Q: An arginine sits in a loop of the target, an archaeal acetyltransferase, at the site a nanobody is designed to cover. The target sequence is: MVTLGEEVVMGGHATINAHLTEKGELVLSPVRVGDGALLGTGSIVQPGCEIGGGAVVASRAVVPKWTKIPPREVWAGIPAKCIRLADGTKPGD

The starting nanobody is: QVQLQESGGGLVQAGGSLRLSCAASGNPSSLELMGWYRQAPGKEREFVAAISRGGGTNYADSVKGRFTISRDNAKNTVYLQMNSLKPEDTAVYYCASLLYDYWGQGTQVTVSS

Predicted starting complex, target first:
């Protein structure tokens, strides 16, 4: 189950995985993506994630399962981590 | 619109060092988030490091403590200082603009034992 807010942008080949298979069973792990979030080209959002409104998942980043990205944060890499921007934006601003 | 040119690759013995450079051009917002990925023969491209214009960084666990990403915003150049190199670091290293998925052509790094 994937819930997308309004004006979410997904780059080409961005992937959202909302389930796991363990020992032959489907484990549903919903993903929520808030309004105005950007999922960059080739990014992967693993099961059970919450992507806050206006957050950015950088190109080719992999967000590990059960990750909660606060609103307006920028996350990059594998595994994805919050990156401080030039304007001083950081978690909790 | 974004152009990326890597340099600084080569052959080095294990335990040695190399410094990669990436000359970038393009709209400043396109260069906000830059990084390095690498690809060894027969393997998928893997993350190495990322840096924002403000200096925030992220590193793959396999390179933490050995590699340092930095940038000179006045020159639009991103660097990867690679120390204590190992044969498993052998790969083509790609510079990238990570908000818009632009890539350079890559530079070969070969670490001999």
């Amino acid at each position: 189950m994937v819930t997308l807010g309004e004006e979410v942008v997904m780059g080409g080949h961005a992937t959202i995985n909302a389930h796991l298979t363990e020992k032959g069973e489907l484990v549903l792990s919903p993903v929520r993506v808030g309004d105005g979030a950007l999922l960059g080209t080739g990014s992967i959002v693993q099961p059970g994630c919450e992507i806050g409104g206006g957050a950015v998942v950088a190109s080719r980043a992999v967000v590990p399962k059960w990750t909660k990205i606060p609103p307006r944060e920028v996350w990059a890499g594998i595994p994805a981590k919050c990156i401080r921007l030039a304007d001083g934006t950081k978690p909790g601003d | 619109q974004v152009q990326l040119q890597e340099s600084g690759g080569g052959l080095v013995q294990a335990g040695g060092s190399l410094r990669l450079s990436c000359a970038a051009s393009g709209n400043p917002s396109s260069l906000e988030l830059m990084g390095w990925y690498r690809q060894a023969p027969g393997k998928e491209r893997e993350f190495v490091a990322a840096i924002s214009r403000g200096g925030g960084t992220n590193y793959a666990d396999s390179v933490k403590g050995r590699f340092t990403i930095s940038r000179d915003n006045a020159k639009n150049t991103v660097y990867l200082q690679m120390n204590s190199l190992k044969p498993e670091d052998t790969a083509v290293y790609y510079c990238a603009s990570l908000l818009y998925d632009y890539w350079g052509q890559g530079t070969q790094v070969t670490v001999s034992s």

How should I read the mutations?

A: All are in the binder, and numbering is sequential along each chain, with no antibody scheme. Every structure and effect on binding comes from computation, not experiment.

Q: What does p.Asp101Gly do to predicted affinity?

A: Lowers it sharply. Asp101 in CDR3 forms a salt bridge with that arginine, target Arg60, rests against target Thr41 and Ser59, and hydrogen-bonds to Ser59 through its backbone. Glycine offers no charge or side chain, and no reliable complex emerges.

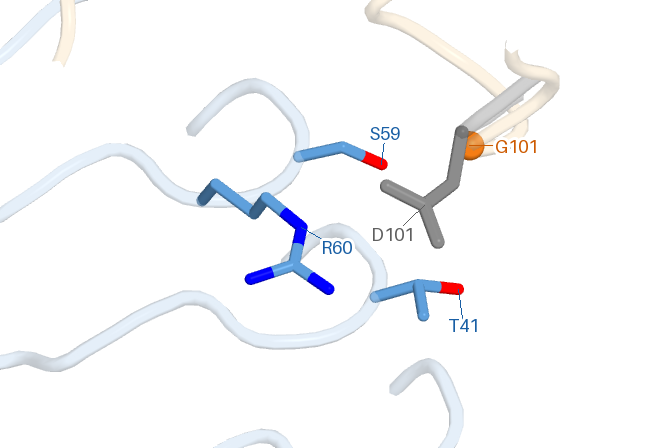
p.Asp101Gly by target Thr41, Ser59 and Arg60, with the old side chain gray, the new residue orange and the target blue. Dashes in these pictures mark polar contacts in a single prediction; the description keeps to bonds found in a majority of the models.

Q: Is p.Glu32Tyr/p.Leu98Ile predicted to bind less or more avidly than the running best?

A: Far less avidly. Glu32 in CDR1 lies against target Leu85 and hydrogen-bonds to the Ala86 backbone, while the backbone of CDR3's Leu98 bonds to target Ser59. The variant's placement is uncertain, and either mutation could be responsible.

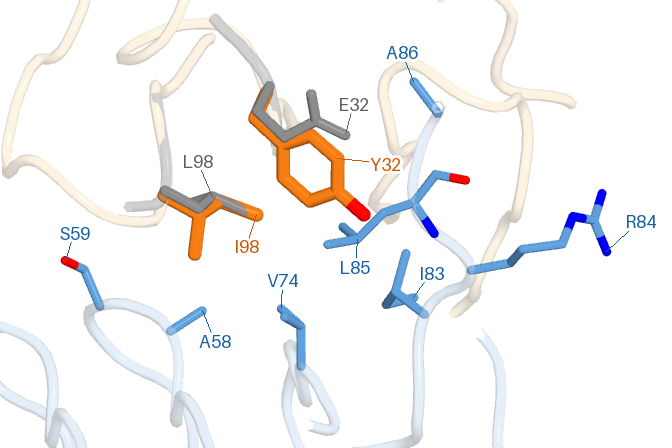
p.Glu32Tyr/p.Leu98Ile overlaid on the earlier pose, near target Ser59, Leu85 and Ala86.

Q: Would p.Asn58Ala/p.Leu99Ile change modelled binding?

A: Yes, it is much weaker, with no dependable pose. Asn58 in CDR2 hydrogen-bonds to the target's Ala76 backbone and leans on Lys81; Leu99 in CDR3 only grazes target Val56 and Ser59. The missing amide is a plausible cause, though not isolated.

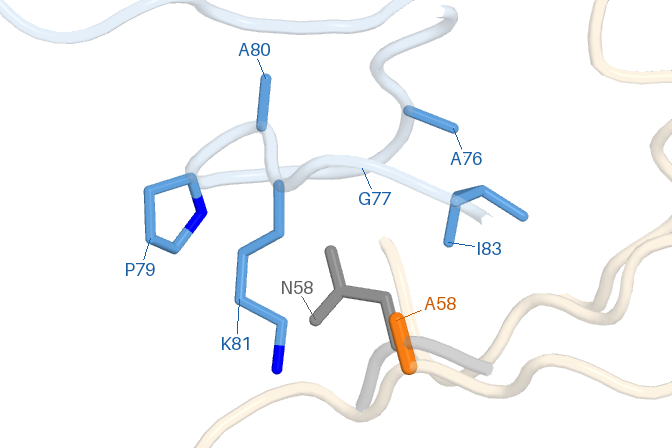
p.Asn58Ala on the earlier pose, near target Ala76 and Lys81.

Q: What does p.Asn58Trp do to computed affinity?

A: Cuts it steeply, and the binder finds no settled position. The large indole probably cannot fit where the small amide reaches the target's backbone.

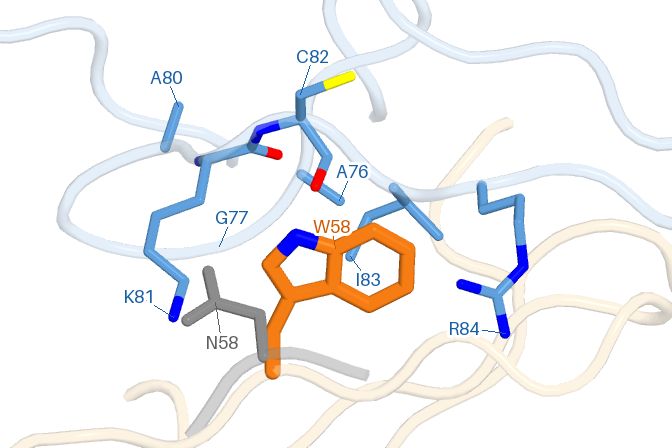
p.Asn58Trp superimposed on the earlier pose, by target Ala76, Lys81 and Ile83.

Q: Should we expect p.Glu32Ala/p.Gly54Ile to bind less or more avidly?

A: More avidly, and it becomes the running best. Ala32 gives up the hydrogen bond to target Ala86 and only brushes Leu85. In CDR2, Gly54 hardly reaches the target, whereas Ile54 nestles against its Arg84 and Leu85. Added nonpolar contact may outweigh the lost bond, but the mutations' shares cannot be separated.

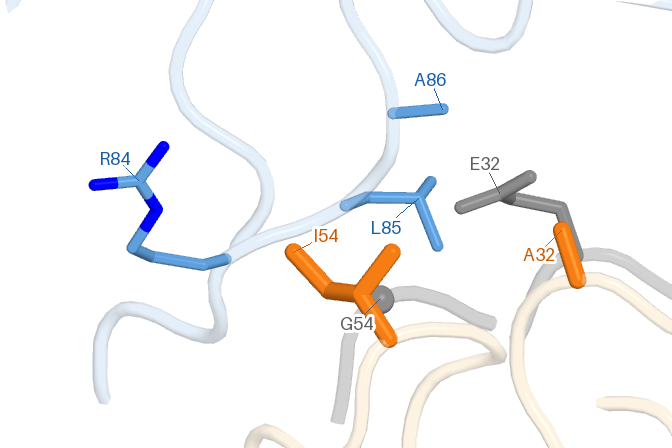
p.Glu32Ala/p.Gly54Ile beside target Arg84, Leu85 and Ala86.

Q: Would p.Ser29Asn/p.Asn58Val alter predicted binding?

A: Yes, it is far weaker and cannot be placed with confidence. Ser29 in CDR1 has no lasting target contact. Asn58 now bonds to the backbone of target Ala76 and Pro79 and touches Lys81 and Ile83. Valine's side chain cannot hydrogen-bond, although the mutation at 29 may also matter.

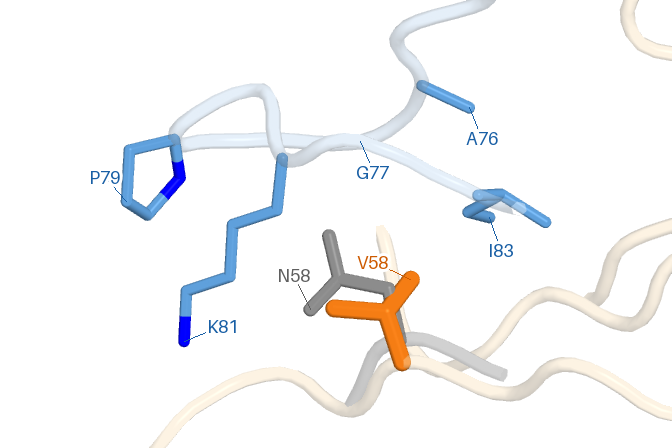
p.Asn58Val on the earlier pose, near target Ala76, Pro79 and Lys81.

Q: What does p.Asn58Glu do to expected affinity?

A: Lowers it greatly, leaving no trustworthy complex despite the positive target Lys81 nearby. Glutamate is longer than asparagine and cannot donate hydrogen bonds to backbone carbonyls. A compact amide seems to be what fits here.

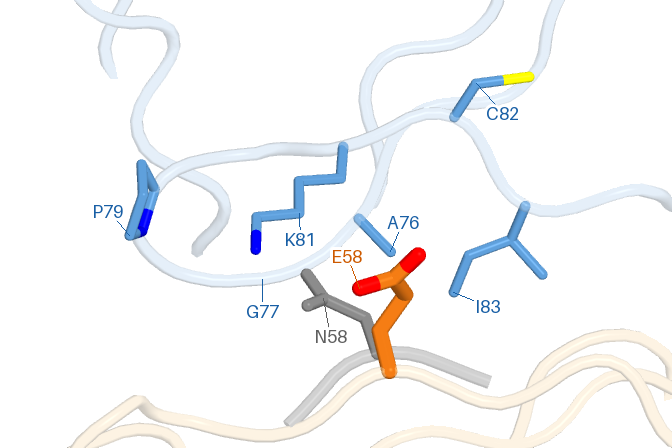
p.Asn58Glu overlaid on the earlier pose, by target Ala76, Pro79 and Lys81.

Q: Does p.Leu98Glu bind less or more avidly in the model?

A: Much less avidly, with its docking unresolved. Leu98 bonds to target Ser59 through its backbone, which glutamate shares, so the contacts alone do not explain this. Leucine's shape may help hold the loop in position.

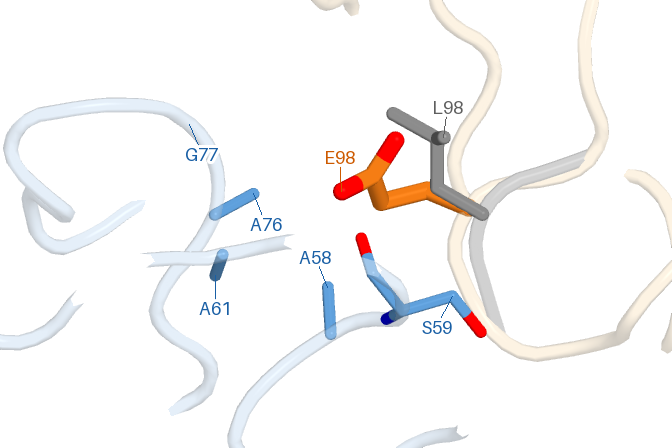
p.Leu98Glu on the earlier pose, near target Ala58, Ser59 and Ala61.

Q: Would p.Ser52Tyr make a difference to computed binding?

A: Yes, it is far weaker. Ser52 in CDR2 hydrogen-bonds to the target's Arg84 backbone and sits against Leu85. Tyrosine yields no convincing arrangement, perhaps because its ring prevents so close an approach.

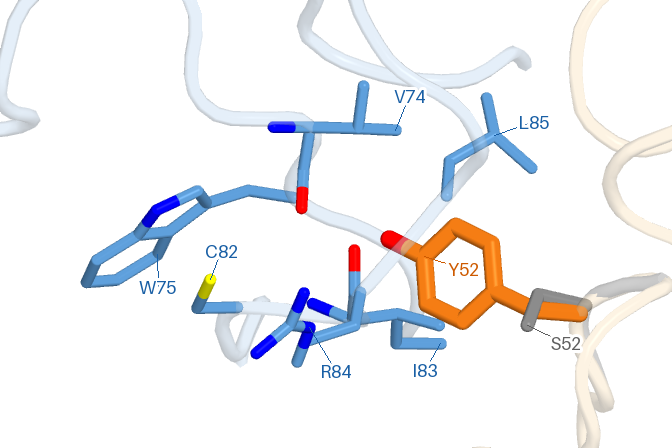
p.Ser52Tyr superimposed on the earlier pose, by target Ile83, Arg84 and Leu85.

Q: What does p.Gly56Tyr do to predicted affinity?

A: Nothing meaningful, so it is not kept. Gly56 in CDR2 skims target Ile83 and Arg84, and tyrosine lies against Arg84. Meanwhile, binder Asn58 trades its packing on target Lys81 for a bond to that residue's backbone. There is apparently room for bulk, but little reward.

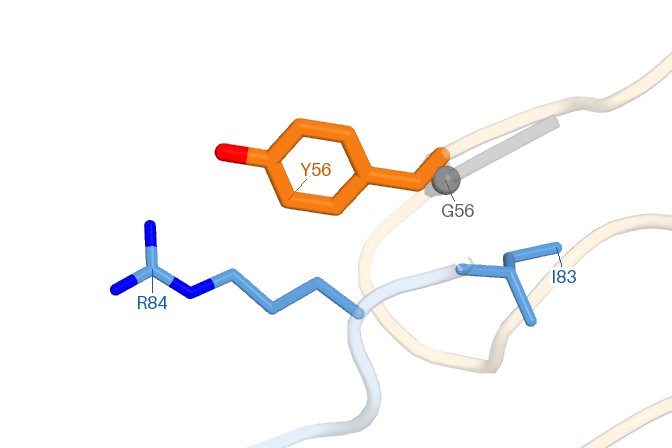
p.Gly56Tyr beside target Ile83 and Arg84.

Q: Is p.Leu98Ile/p.Asp101Ser expected to bind less or more avidly than the running best?

A: Far less avidly, without a credible pose. Serine cannot form the salt bridge to target Arg60, and isoleucine branches next to the backbone that bonds to target Ser59. Either could do the damage.

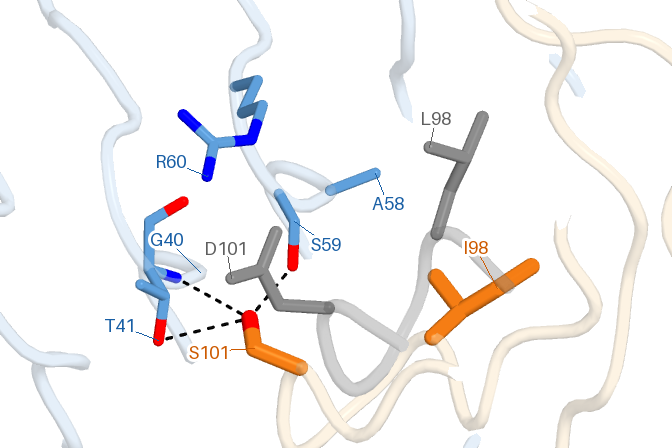
p.Leu98Ile/p.Asp101Ser near target Thr41, Ser59 and Arg60.

Q: Would p.Ser52Asn/p.Leu98Ile shift modelled binding?

A: Yes, it is much weaker, and its orientation is unclear. Asparagine may be too large for serine's place against target Arg84. However, p.Leu98Ile is also present and never appears alone, so the blame stays open.

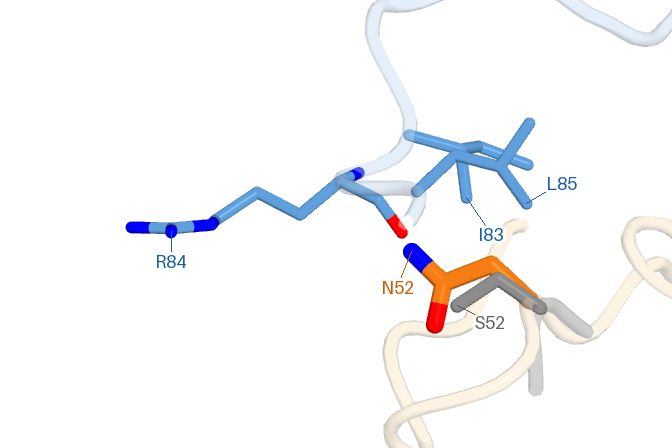
p.Ser52Asn on the earlier pose, by target Arg84 and Leu85.

Q: What does p.Tyr100Asn do to computed affinity?

A: Raises it, and the mutation joins the running best. Tyrosine and asparagine at this CDR3 position both make only glancing contact with target Ser59, so the contacts do not account for the gain.

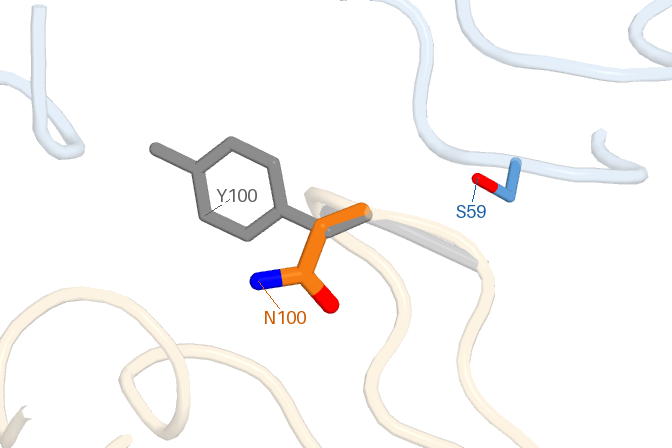
p.Tyr100Asn beside target Ser59.

Q: Is p.Ser29Arg predicted to bind less or more avidly?

A: Much less avidly. Neither serine nor arginine touches the target consistently, which leaves the loss unexplained.

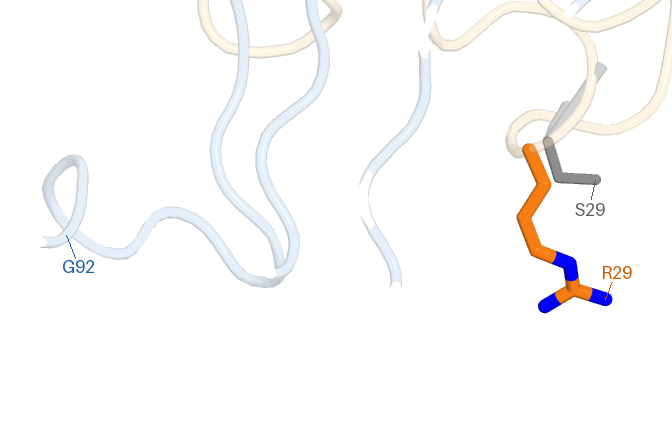
p.Ser29Arg shown with target Gly92.

Q: Would p.Asp101Asn change expected binding?

A: Yes, it is far weaker, with no reliable complex. Asparagine keeps roughly aspartate's shape but drops its charge. As with glycine and serine, the salt bridge to target Arg60 becomes impossible, suggesting that the charge is what counts.

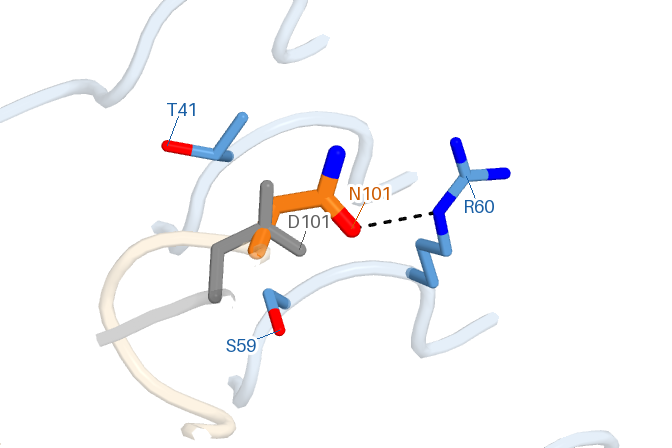
p.Asp101Asn near target Thr41, Ser59 and Arg60.

Q: What does p.Ile54Pro do to modelled affinity?

A: Lowers it substantially. In the running best, Ile54 covers target Arg84, Leu85 and Ala86; proline keeps the last two but loses Arg84. Its shorter reach, and perhaps its rigid backbone, may be the cost.

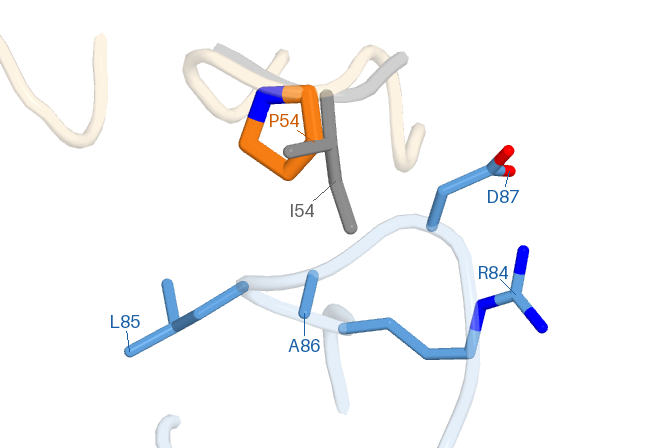
p.Ile54Pro against target Arg84, Leu85 and Ala86.

Q: Does p.Gly56Ser bind less or more avidly in the prediction?

A: More avidly, and it is kept. Where glycine only skims the surface, serine rests on target Arg84 and hydrogen-bonds to its backbone. Binder Asn58 again swaps packing for a backbone bond at target Lys81. Since tyrosine brings that same shift without benefit, serine's own hydrogen bond is the likelier explanation.

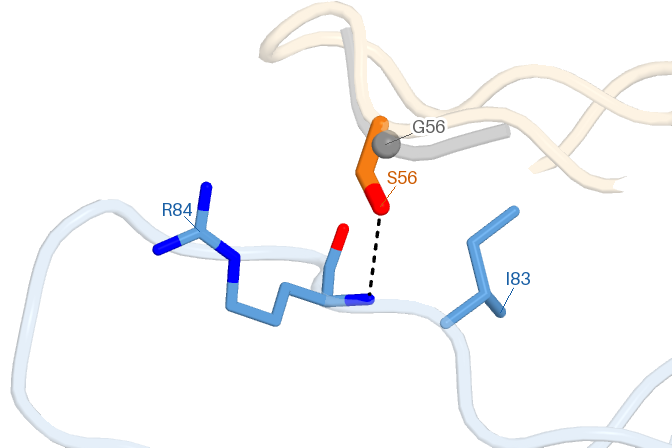
p.Gly56Ser beside target Ile83 and Arg84.

Q: Which design is best overall?

A: The one carrying p.Glu32Ala/p.Gly54Ile/p.Gly56Ser/p.Tyr100Asn. It is predicted to bind far better than the start, with moderate confidence in its interface. Its sequence is: QVQLQESGGGLVQAGGSLRLSCAASGNPSSLALMGWYRQAPGKEREFVAAISRIGSTNYADSVKGRFTISRDNAKNTVYLQMNSLKPEDTAVYYCASLLNDYWGQGTQVTVSS

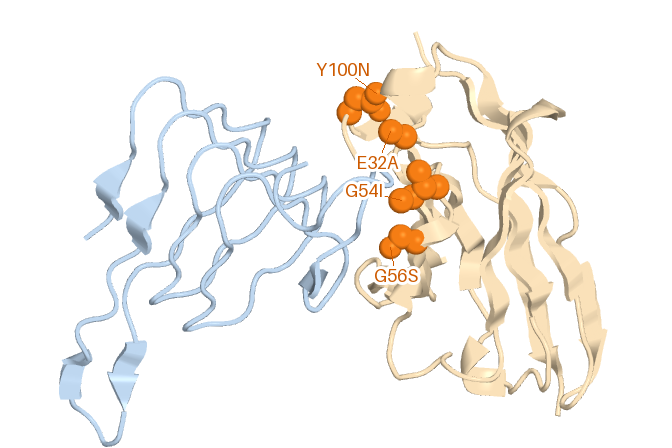
The final complex, with the target pale blue, the binder pale orange and the changed side chains as orange spheres.

Q: What does this target want from a binder?

A: Around target Ser59 and Arg60, the predictions favor a negative charge at binder position 101 and leucine at 98. Along target Lys81 to Ala86, they favor small polar side chains that reach the backbone, namely binder Ser52, Ser56 and Asn58, beside a nonpolar Ile54. Ala32, judged only together with Ile54, and Asn100 are also worth keeping.

Binder Tyr37 and Trp103 flank target Arg60, Phe47 covers target Gly77 and Ile78, and Leu33 meets target Ile83 and Leu85. None of these is varied, nor is binder Lys64, which sits near the like charge of target Lys81.

The predictions argue against neutralizing Asp101, replacing Asn58, or placing bulk at 52, glutamate at 98, proline at 54 or arginine at 29.